# Editing a minibinder against a bacterial non-canonical purine NTP pyrophosphatase

The target was a bacterial non-canonical purine NTP pyrophosphatase.

Target sequence: MIKEIFFTTSNKNKLHELKKILPIEIKSVELSLEEIQETDVQKVAEDKAKKAFELTGKTVMVEDTGIYLDCLKGFPGALGRWMEKTCGYAVLCDIVKFNKNNSVVTKTCFSFFEKDLCQSFLGETPGIISETPKGNLGFGWDSIFIPEGSEKTQAEMLPEEKNSVSCRYKAILKLKEFLLKA

Starting binder sequence: GDDDDSDRDRREERIFMALFRLFAALARAGNKRAVRELYDILEELVEPVDNPRMRRIVRQFADYVEEFLR

Predicted structure:
Amino acid sequence: MIKEIFFTTSNKNKLHELKKILPIEIKSVELSLEEIQETDVQKVAEDKAKKAFELTGKTVMVEDTGIYLDCLKGFPGALGRWMEKTCGYAVLCDIVKFNKNNSVVTKTCFSFFEKDLCQSFLGETPGIISETPKGNLGFGWDSIFIPEGSEKTQAEMLPEEKNSVSCRYKAILKLKEFLLKA
Amino acid sequence: GDDDDSDRDRREERIFMALFRLFAALARAGNKRAVRELYDILEELVEPVDNPRMRRIVRQFADYVEEFLR
């Protein structure tokens, strides 16, 4: 029975949200983890989870996210954070227009490693890349990602609306379901 | 409109500048697999580039990436 989980994030709002959703005690731990450079968010998250467990001996939840462009055969995937740090996400609008294919999938994976087993919880949201960045809410790719079933970018959505579609929220719900069964 | 040639050229420049910056970060980290995927994308994108100066720069960069991958 898992009674508590440590998270590597220090973002108070994210921690508060997780505490309201998940049925266990949530604590934070500050770790500096190197990430393998893979397009597959689950591989990155699982490697991070193993490293976090090896460093701490604790059940540490890690997360990784990616944006998968169809016109680039899934690239950048999890390497999207490298792209964000070097050039930002707005250029994706240019790329999909250049290739005349704006189809995209966003993914978030939460993982933890315990007793030589890795547990992973993957959320996926298909959608399109907007023509231009729109909206000023949220973070990351939110201003250029229009989830399937919506006419708005995630940066044009209030938190409750974004939660109904976001890949991160879908991953959290899978984690919640797992924890309720444990 | 039809006067979008300069807009297309600027878009191409933004795209390739972004990919060059990403390559530099990935290469410094030593990840040849991710650089290989970026190289394949560069090869697909060079063909439609109409700007002669930009086409030359992109080809030179692709050659450099190929040498890095050896």

Every structure and effect described here came from computed predictions and their comparison, not from measurement.

Step 1. With L19M and L45H, the binder's predicted grip on the target was far looser than before. In the binder, Leu19 in helix 1 had made no steady target contact, while Leu45 in helix 2 had packed against the target's Phe98. The variant could not be placed reliably on the target. A more polar histidine may have suited that aromatic patch poorly, but either edit could have been responsible. The starting design remained the baseline.

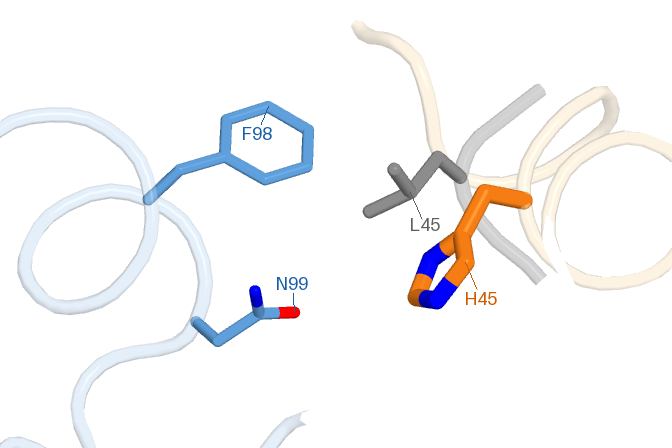
L45H near target Phe98 and Asn99, overlaid on the earlier pose, with the old side chain gray, the new one orange and target residues blue. Throughout, dashed lines are the polar contacts of just the one model drawn; a bond that most other predictions lack is treated as absent in the text.

Step 2. A18S, in the binder's first helix, was predicted to strengthen binding. Ser18 lay against the target's Cys87 and Val91, just as alanine had. Elsewhere, binder Arg33 gained packing with target Glu38, and binder Leu38 with target Phe75. Serine adds a hydroxyl with little extra bulk, but no new hydrogen bond to the target appeared, so the gain may have come from a subtle change in how the binder sat. The variant became the baseline.

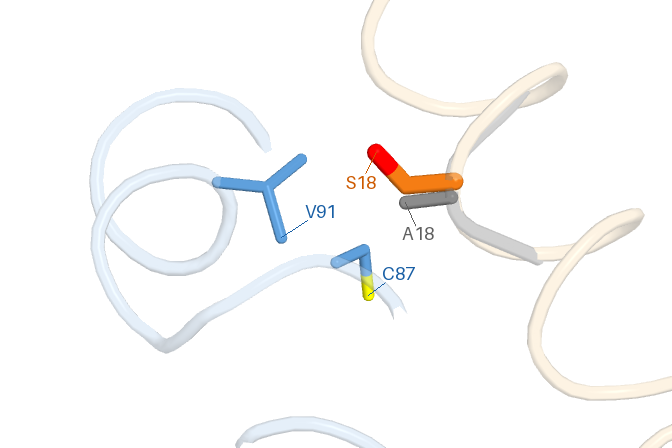
A18S beside target Cys87 and Val91.

Step 3. After L45M and E66R, modelled binding improved. Binder Met45 kept leucine's contact with the target's Phe98, and its flexible, sulfur-containing chain may have fitted the ring better. Position 66, in helix 3, had no steady target contact with either charge, and binder Leu38 lost its packing with target Phe75. Neither edit could be credited alone, and both were carried forward.

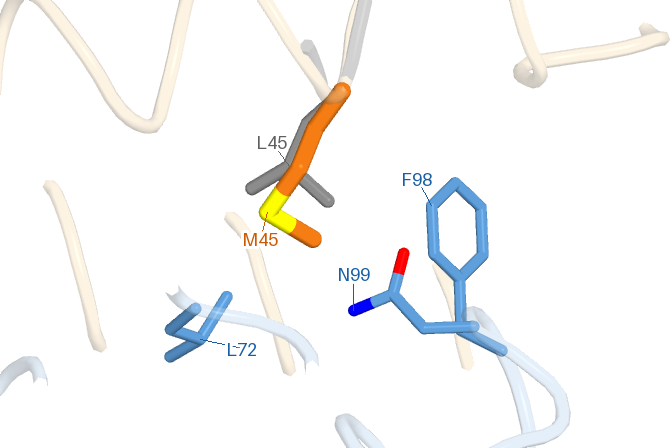
L45M with target Leu72, Phe98 and Asn99.

Step 4. The A34N variant's affinity was estimated to be lower than the baseline's. In binder helix 2, Asn34 retained alanine's packing against target Leu79 and added a hydrogen bond to the backbone of target Gln37. Binder Leu19, Leu26 and Asn31 also gained contacts, but binder Glu37 lost target Phe75 and binder Pro48 lost target Phe98. Accommodating the larger, polar side chain may have cost more than the hydrogen bond returned. The edit was dropped.

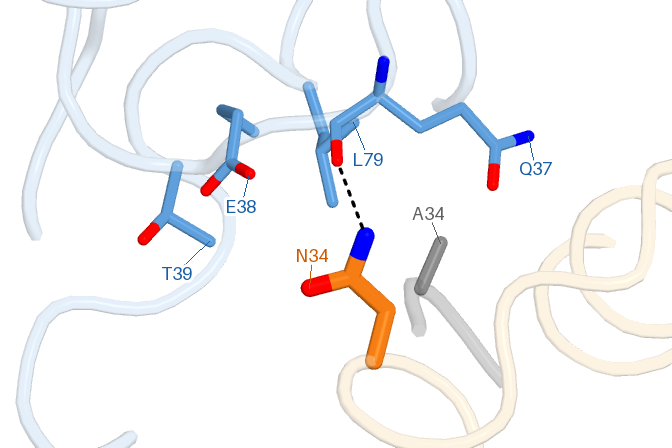
A34N among target Gln37, Glu38, Thr39 and Leu79.

Step 5. The effect of E44L on predicted target engagement was a large reduction. Glu44, in binder helix 2, had formed a salt bridge with the target's Lys73, and with leucine there the complex had no dependable pose. Leucine cannot pair with a positive charge, which suggested that this bridge helped hold the binder in place. Glu44 was retained.

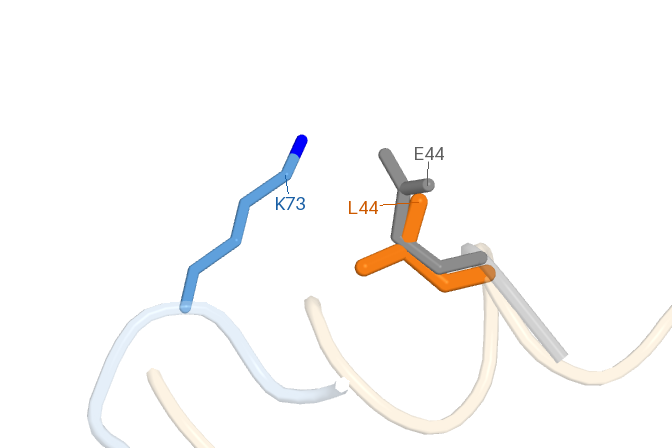
E44L near target Lys73, overlaid on the earlier pose.

Step 6. The pairing of L22I and V49A was worth a look because it severely impaired predicted binding. Leu22, in binder helix 1, had nestled against the target's Phe75, Trp82 and Met83, while the binder's loop residue Val49 had touched target Phe98. No convincing arrangement emerged for the variant. Isoleucine branches closer to the backbone than leucine, and alanine has less reach than valine, so either could have spoiled a hydrophobic fit. Neither was kept.

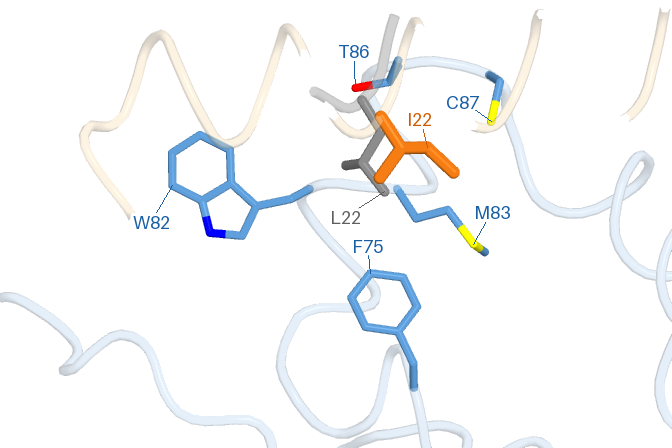
L22I with target Phe75, Trp82, Met83, Thr86 and Cys87.

Step 7. With A25V, the computed grip was about as tight as before. In binder helix 1, Val25 kept alanine's contact with target Trp82 and also reached Thr86. However, binder Leu26 and Ala29 both lost Trp82, with Leu26 now meeting target Gln37 and Leu79, and binder Asn31 bonding to the Gln37 backbone. The extra bulk seemed to redistribute contacts without a net benefit, and the baseline stood.

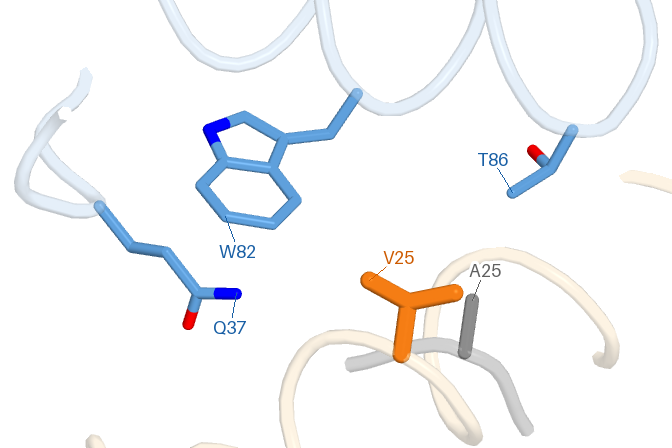
A25V near target Gln37, Trp82 and Thr86.

Step 8. I15S and V49M in the binder were predicted to weaken binding greatly. Ile15, in helix 1, had packed against the target's Asp94, Ile95 and Phe98, and Val49 had also met Phe98. The variant's placement was too uncertain to show new contacts. Replacing isoleucine with a small polar residue plausibly removed an anchor, although the longer methionine at 49 could also have interfered. Both edits were discarded.

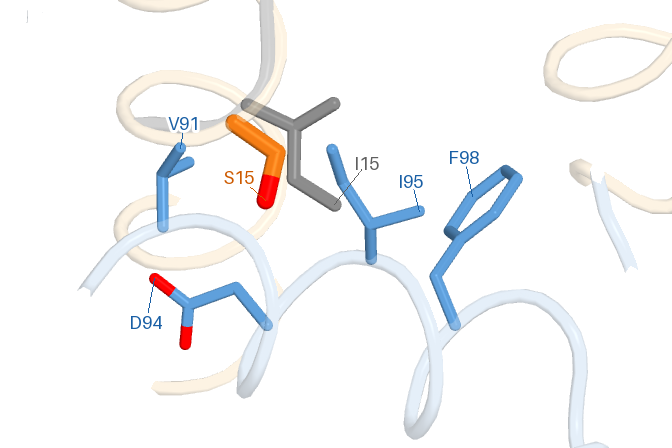
I15S with target Val91, Asp94, Ile95 and Phe98, overlaid on the earlier pose.

Step 9. Following A24R and R33F, predicted binding improved. Position 24, in binder helix 1, had no steady target contact before or after. In helix 2, Phe33 gave up arginine's salt bridge with target Glu38 and packed against that residue instead, while binder Ala25 lost its contact with target Trp82. A ring can cover the nonpolar stem of a glutamate, which may have helped, but an indirect contribution from Arg24 could not be excluded. Both edits joined the baseline.

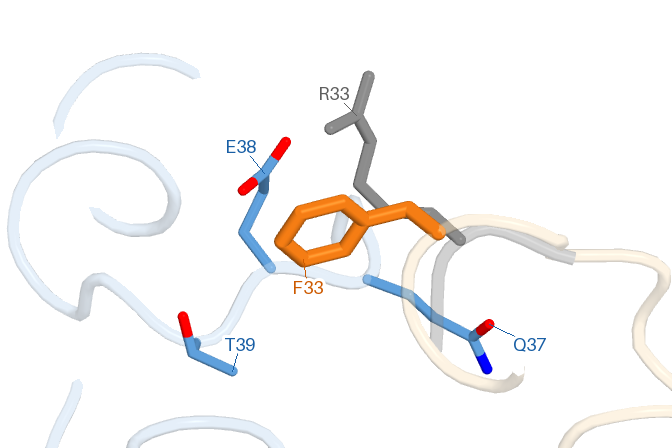
R33F beside target Gln37, Glu38 and Thr39.

Step 10. For the variant with E12D and P48E, affinity was estimated to be far below the baseline's. Binder Glu12, in helix 1, and Pro48, in a loop, had both rested against target Phe98, and the variant lacked a trustworthy pose. Aspartate offers a shorter chain for packing, while glutamate replaces proline's rigid, nonpolar ring with a flexible, charged group. Either could have disturbed the cover over Phe98, and the pair was set aside.

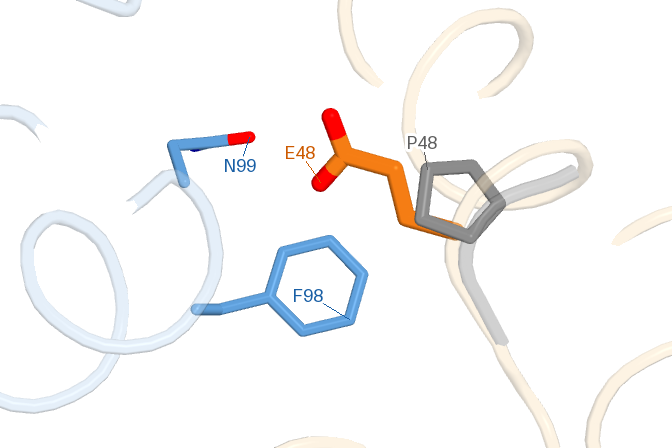
P48E near target Phe98 and Asn99, overlaid on the earlier pose.

Step 11. The effect of A34N on modelled engagement, now with Phe33 beside it, was a large reduction. Binder Asn34 again touched target Leu79 and bonded to the Gln37 backbone. Binder Arg21 gained a hydrogen bond to the backbone of target Thr86, and binder Ala25 regained Trp82. Yet binder Phe33 lost target Glu38, and binder Glu37 again lost target Phe75. New hydrogen bonds apparently did not make up for disturbed packing along helix 2, so Ala34 stayed.

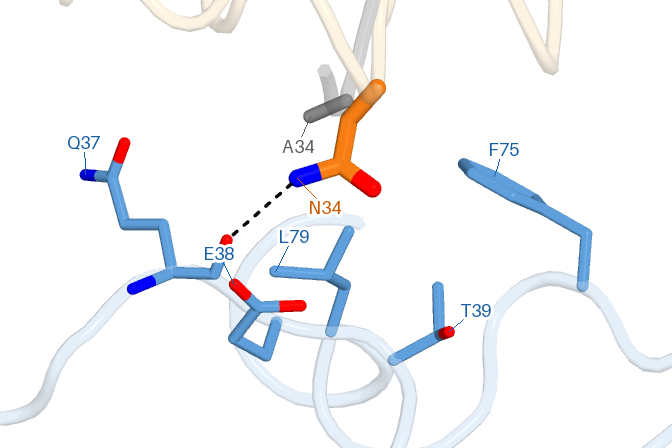
A34N with target Gln37, Glu38, Thr39, Phe75 and Leu79.

Step 12. F33Y was worth a look because it left predicted binding about where it was. Binder Tyr33 packed against target Glu38 as phenylalanine had, and added a hydrogen bond to target Thr39. Such a bond can bring little net gain when both partners must give up water to form it. Either ring seemed acceptable, and the baseline kept Phe33.

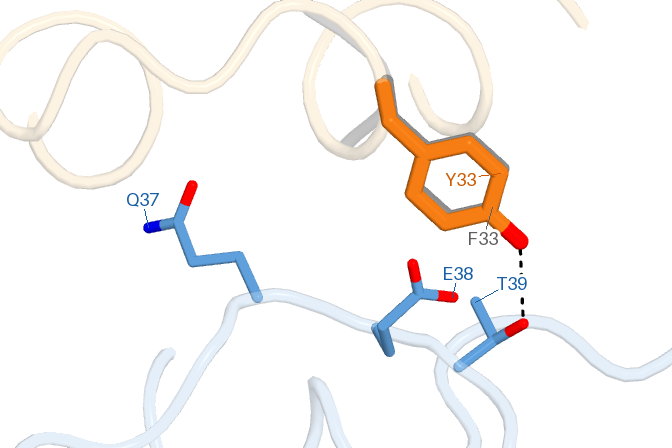
F33Y beside target Gln37, Glu38 and Thr39.

Step 13. The F68L variant's expected grip was much the same as before. Neither residue at this position in binder helix 3 made steady contact with the target. Elsewhere, binder Leu19 gained target Ile95 while binder Pro48 lost target Phe98. Exchanging hydrophobic residues away from the interface appeared to be tolerated, but the edit was not adopted.

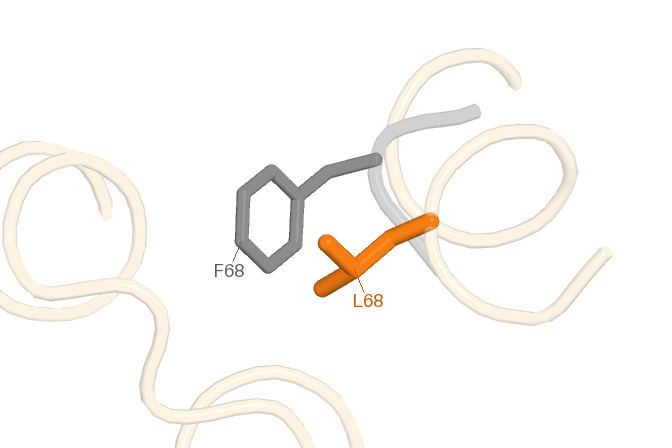
F68L, with the old binder overlaid on the new pose and no target residue close enough to draw.

Step 14. N51G, in a binder loop, was predicted to weaken binding sharply. Neither asparagine nor glycine touched the target steadily, so the contacts did not explain the result. One possibility was that glycine loosened the loop that presented Pro48 and Val49 to the target's Phe98. Asn51 was retained.

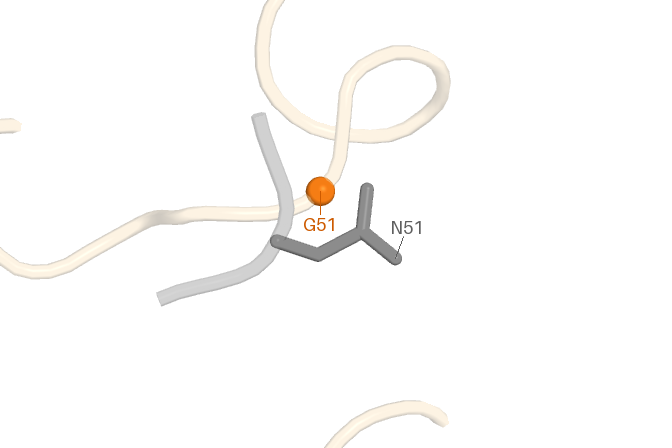
N51G, with no target residue close enough to draw.

Step 15. After R21F, computed binding deteriorated greatly. Both arginine and phenylalanine at this position in binder helix 1 only grazed target Thr86, and binder Phe33 gained a contact with target Gln37. These small changes did not account for the loss. The edit may have left a hydrophobic ring exposed at the rim, where a flexible, charged side chain was more at home. The baseline was unchanged.

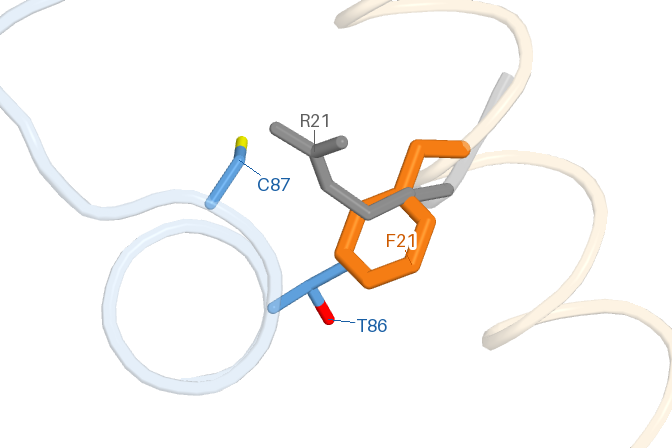
R21F near target Thr86 and Cys87.

Step 16. With A29G and A34N together, estimated affinity was far lower than the baseline's. Binder position 29, in helix 1, only brushed target Gln37 as either alanine or glycine. Binder Asn34 again met target Leu79 and bonded to the Gln37 backbone, while binder Leu26 gained Leu79 and binder Phe33 lost target Glu38. Since A34N alone had already fared badly on this baseline, glycine's own effect was unclear, but it offered no rescue. Neither edit was kept.

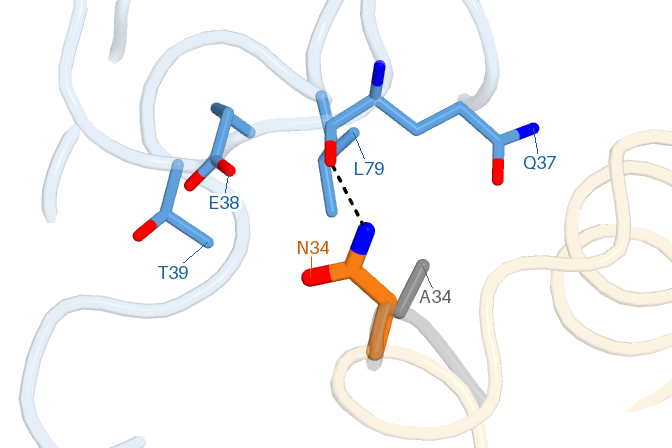
A34N among target Gln37, Glu38, Thr39 and Leu79.

Step 17. The effect of S18G and R21K on predicted engagement was negligible. Binder Gly18 only grazed target Cys87, whereas serine had packed against Cys87 and Val91. Binder Lys21 kept arginine's positive charge and lightly touched target Thr86 and Cys87. Binder Leu26 gained packing and a backbone hydrogen bond with target Gln37, perhaps offsetting the lost contact at 18. The serine hydroxyl thus seemed dispensable in this combination, though the baseline stayed as it was.

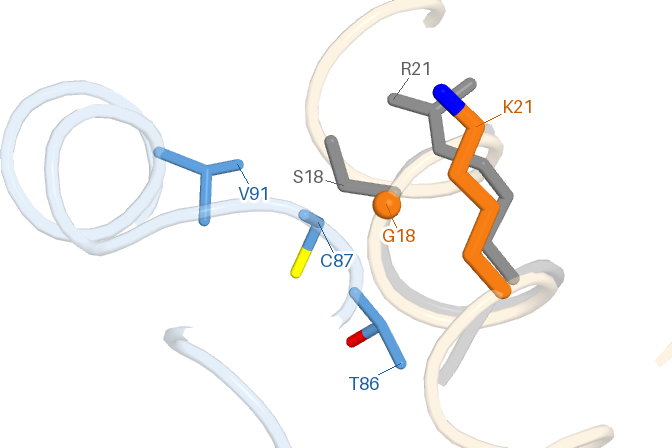
S18G and R21K with target Thr86, Cys87 and Val91.

Step 18. The combination of R11Y and L38Q was worth a look because it greatly impaired modelled binding. In binder helix 1, Arg11 had packed against target Asp94 and Lys97, close to the lysine's like charge. Tyr11 removed that repulsion, packed against Asp94 and Phe98, and bonded to their backbones. In helix 2, Gln38 packed against target Phe75, which leucine had only skimmed. Binder Phe16, Leu19 and Phe23 gained contacts too, but binder Phe33, Ala34 and Glu37 lost target Glu38, Leu79 and Phe75, respectively. The shift may have unseated helix 2, though neither edit could be singled out. Both were dropped.

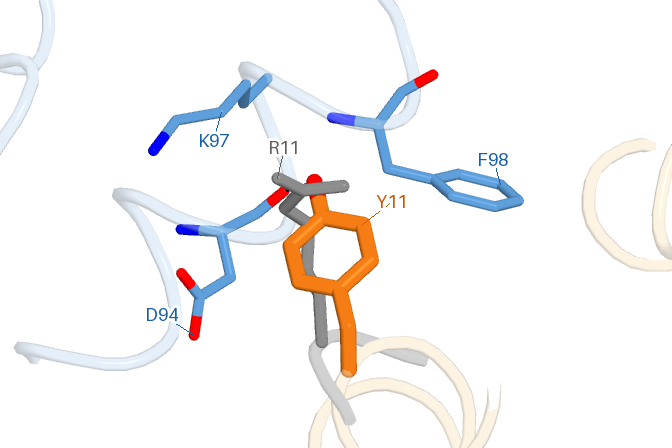
R11Y beside target Asp94, Lys97 and Phe98.

The best design overall came from step 9 and carried A18S, A24R, R33F, L45M and E66R. It was predicted to bind far better than the starting design, with a confidently modelled interface.

Final binder sequence: GDDDDSDRDRREERIFMSLFRLFRALARAGNKFAVRELYDILEEMVEPVDNPRMRRIVRQFADYVREFLR

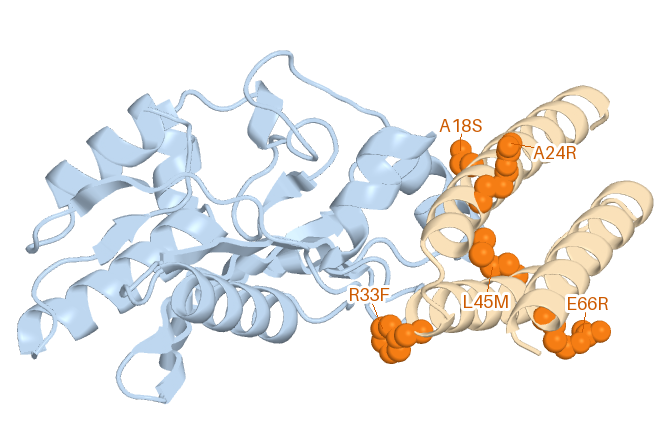
The whole final complex, with the target pale blue, the binder pale orange and side chains that differ from the start shown as orange spheres.

For this target, the predictions favored hydrophobic packing bordered by salt bridges. In binder helix 1, Ile15 covered target Ile95 and Phe98, Leu22 met Phe75, Trp82 and Met83, and Leu26 also lay against Trp82. Binder Ile41 covered target Leu72 and Phe75, with binder Glu37 also resting on Phe75. Binder Glu12, Met45, Pro48 and Val49 gathered around target Phe98. Shrinking these side chains, reshaping them or making them polar looked risky where it was tried, although that evidence came from paired edits.

The predictions also favored a small residue at binder position 18, with serine preferred to alanine, and alanine over asparagine at 34. Either phenylalanine or tyrosine served at 33, against target Glu38, while 21 suited arginine or possibly lysine. An acidic residue at 44, facing target Lys73, was the best-supported charge pairing. Binder Arg14's bridge to target Asp94 persisted but was never tested.

The changes to avoid were loss of the charge at 44, phenylalanine at 21, glycine at 51, and hydrogen bonds gained at the expense of helix 2's packing against the target's Glu38, Phe75 and Leu79.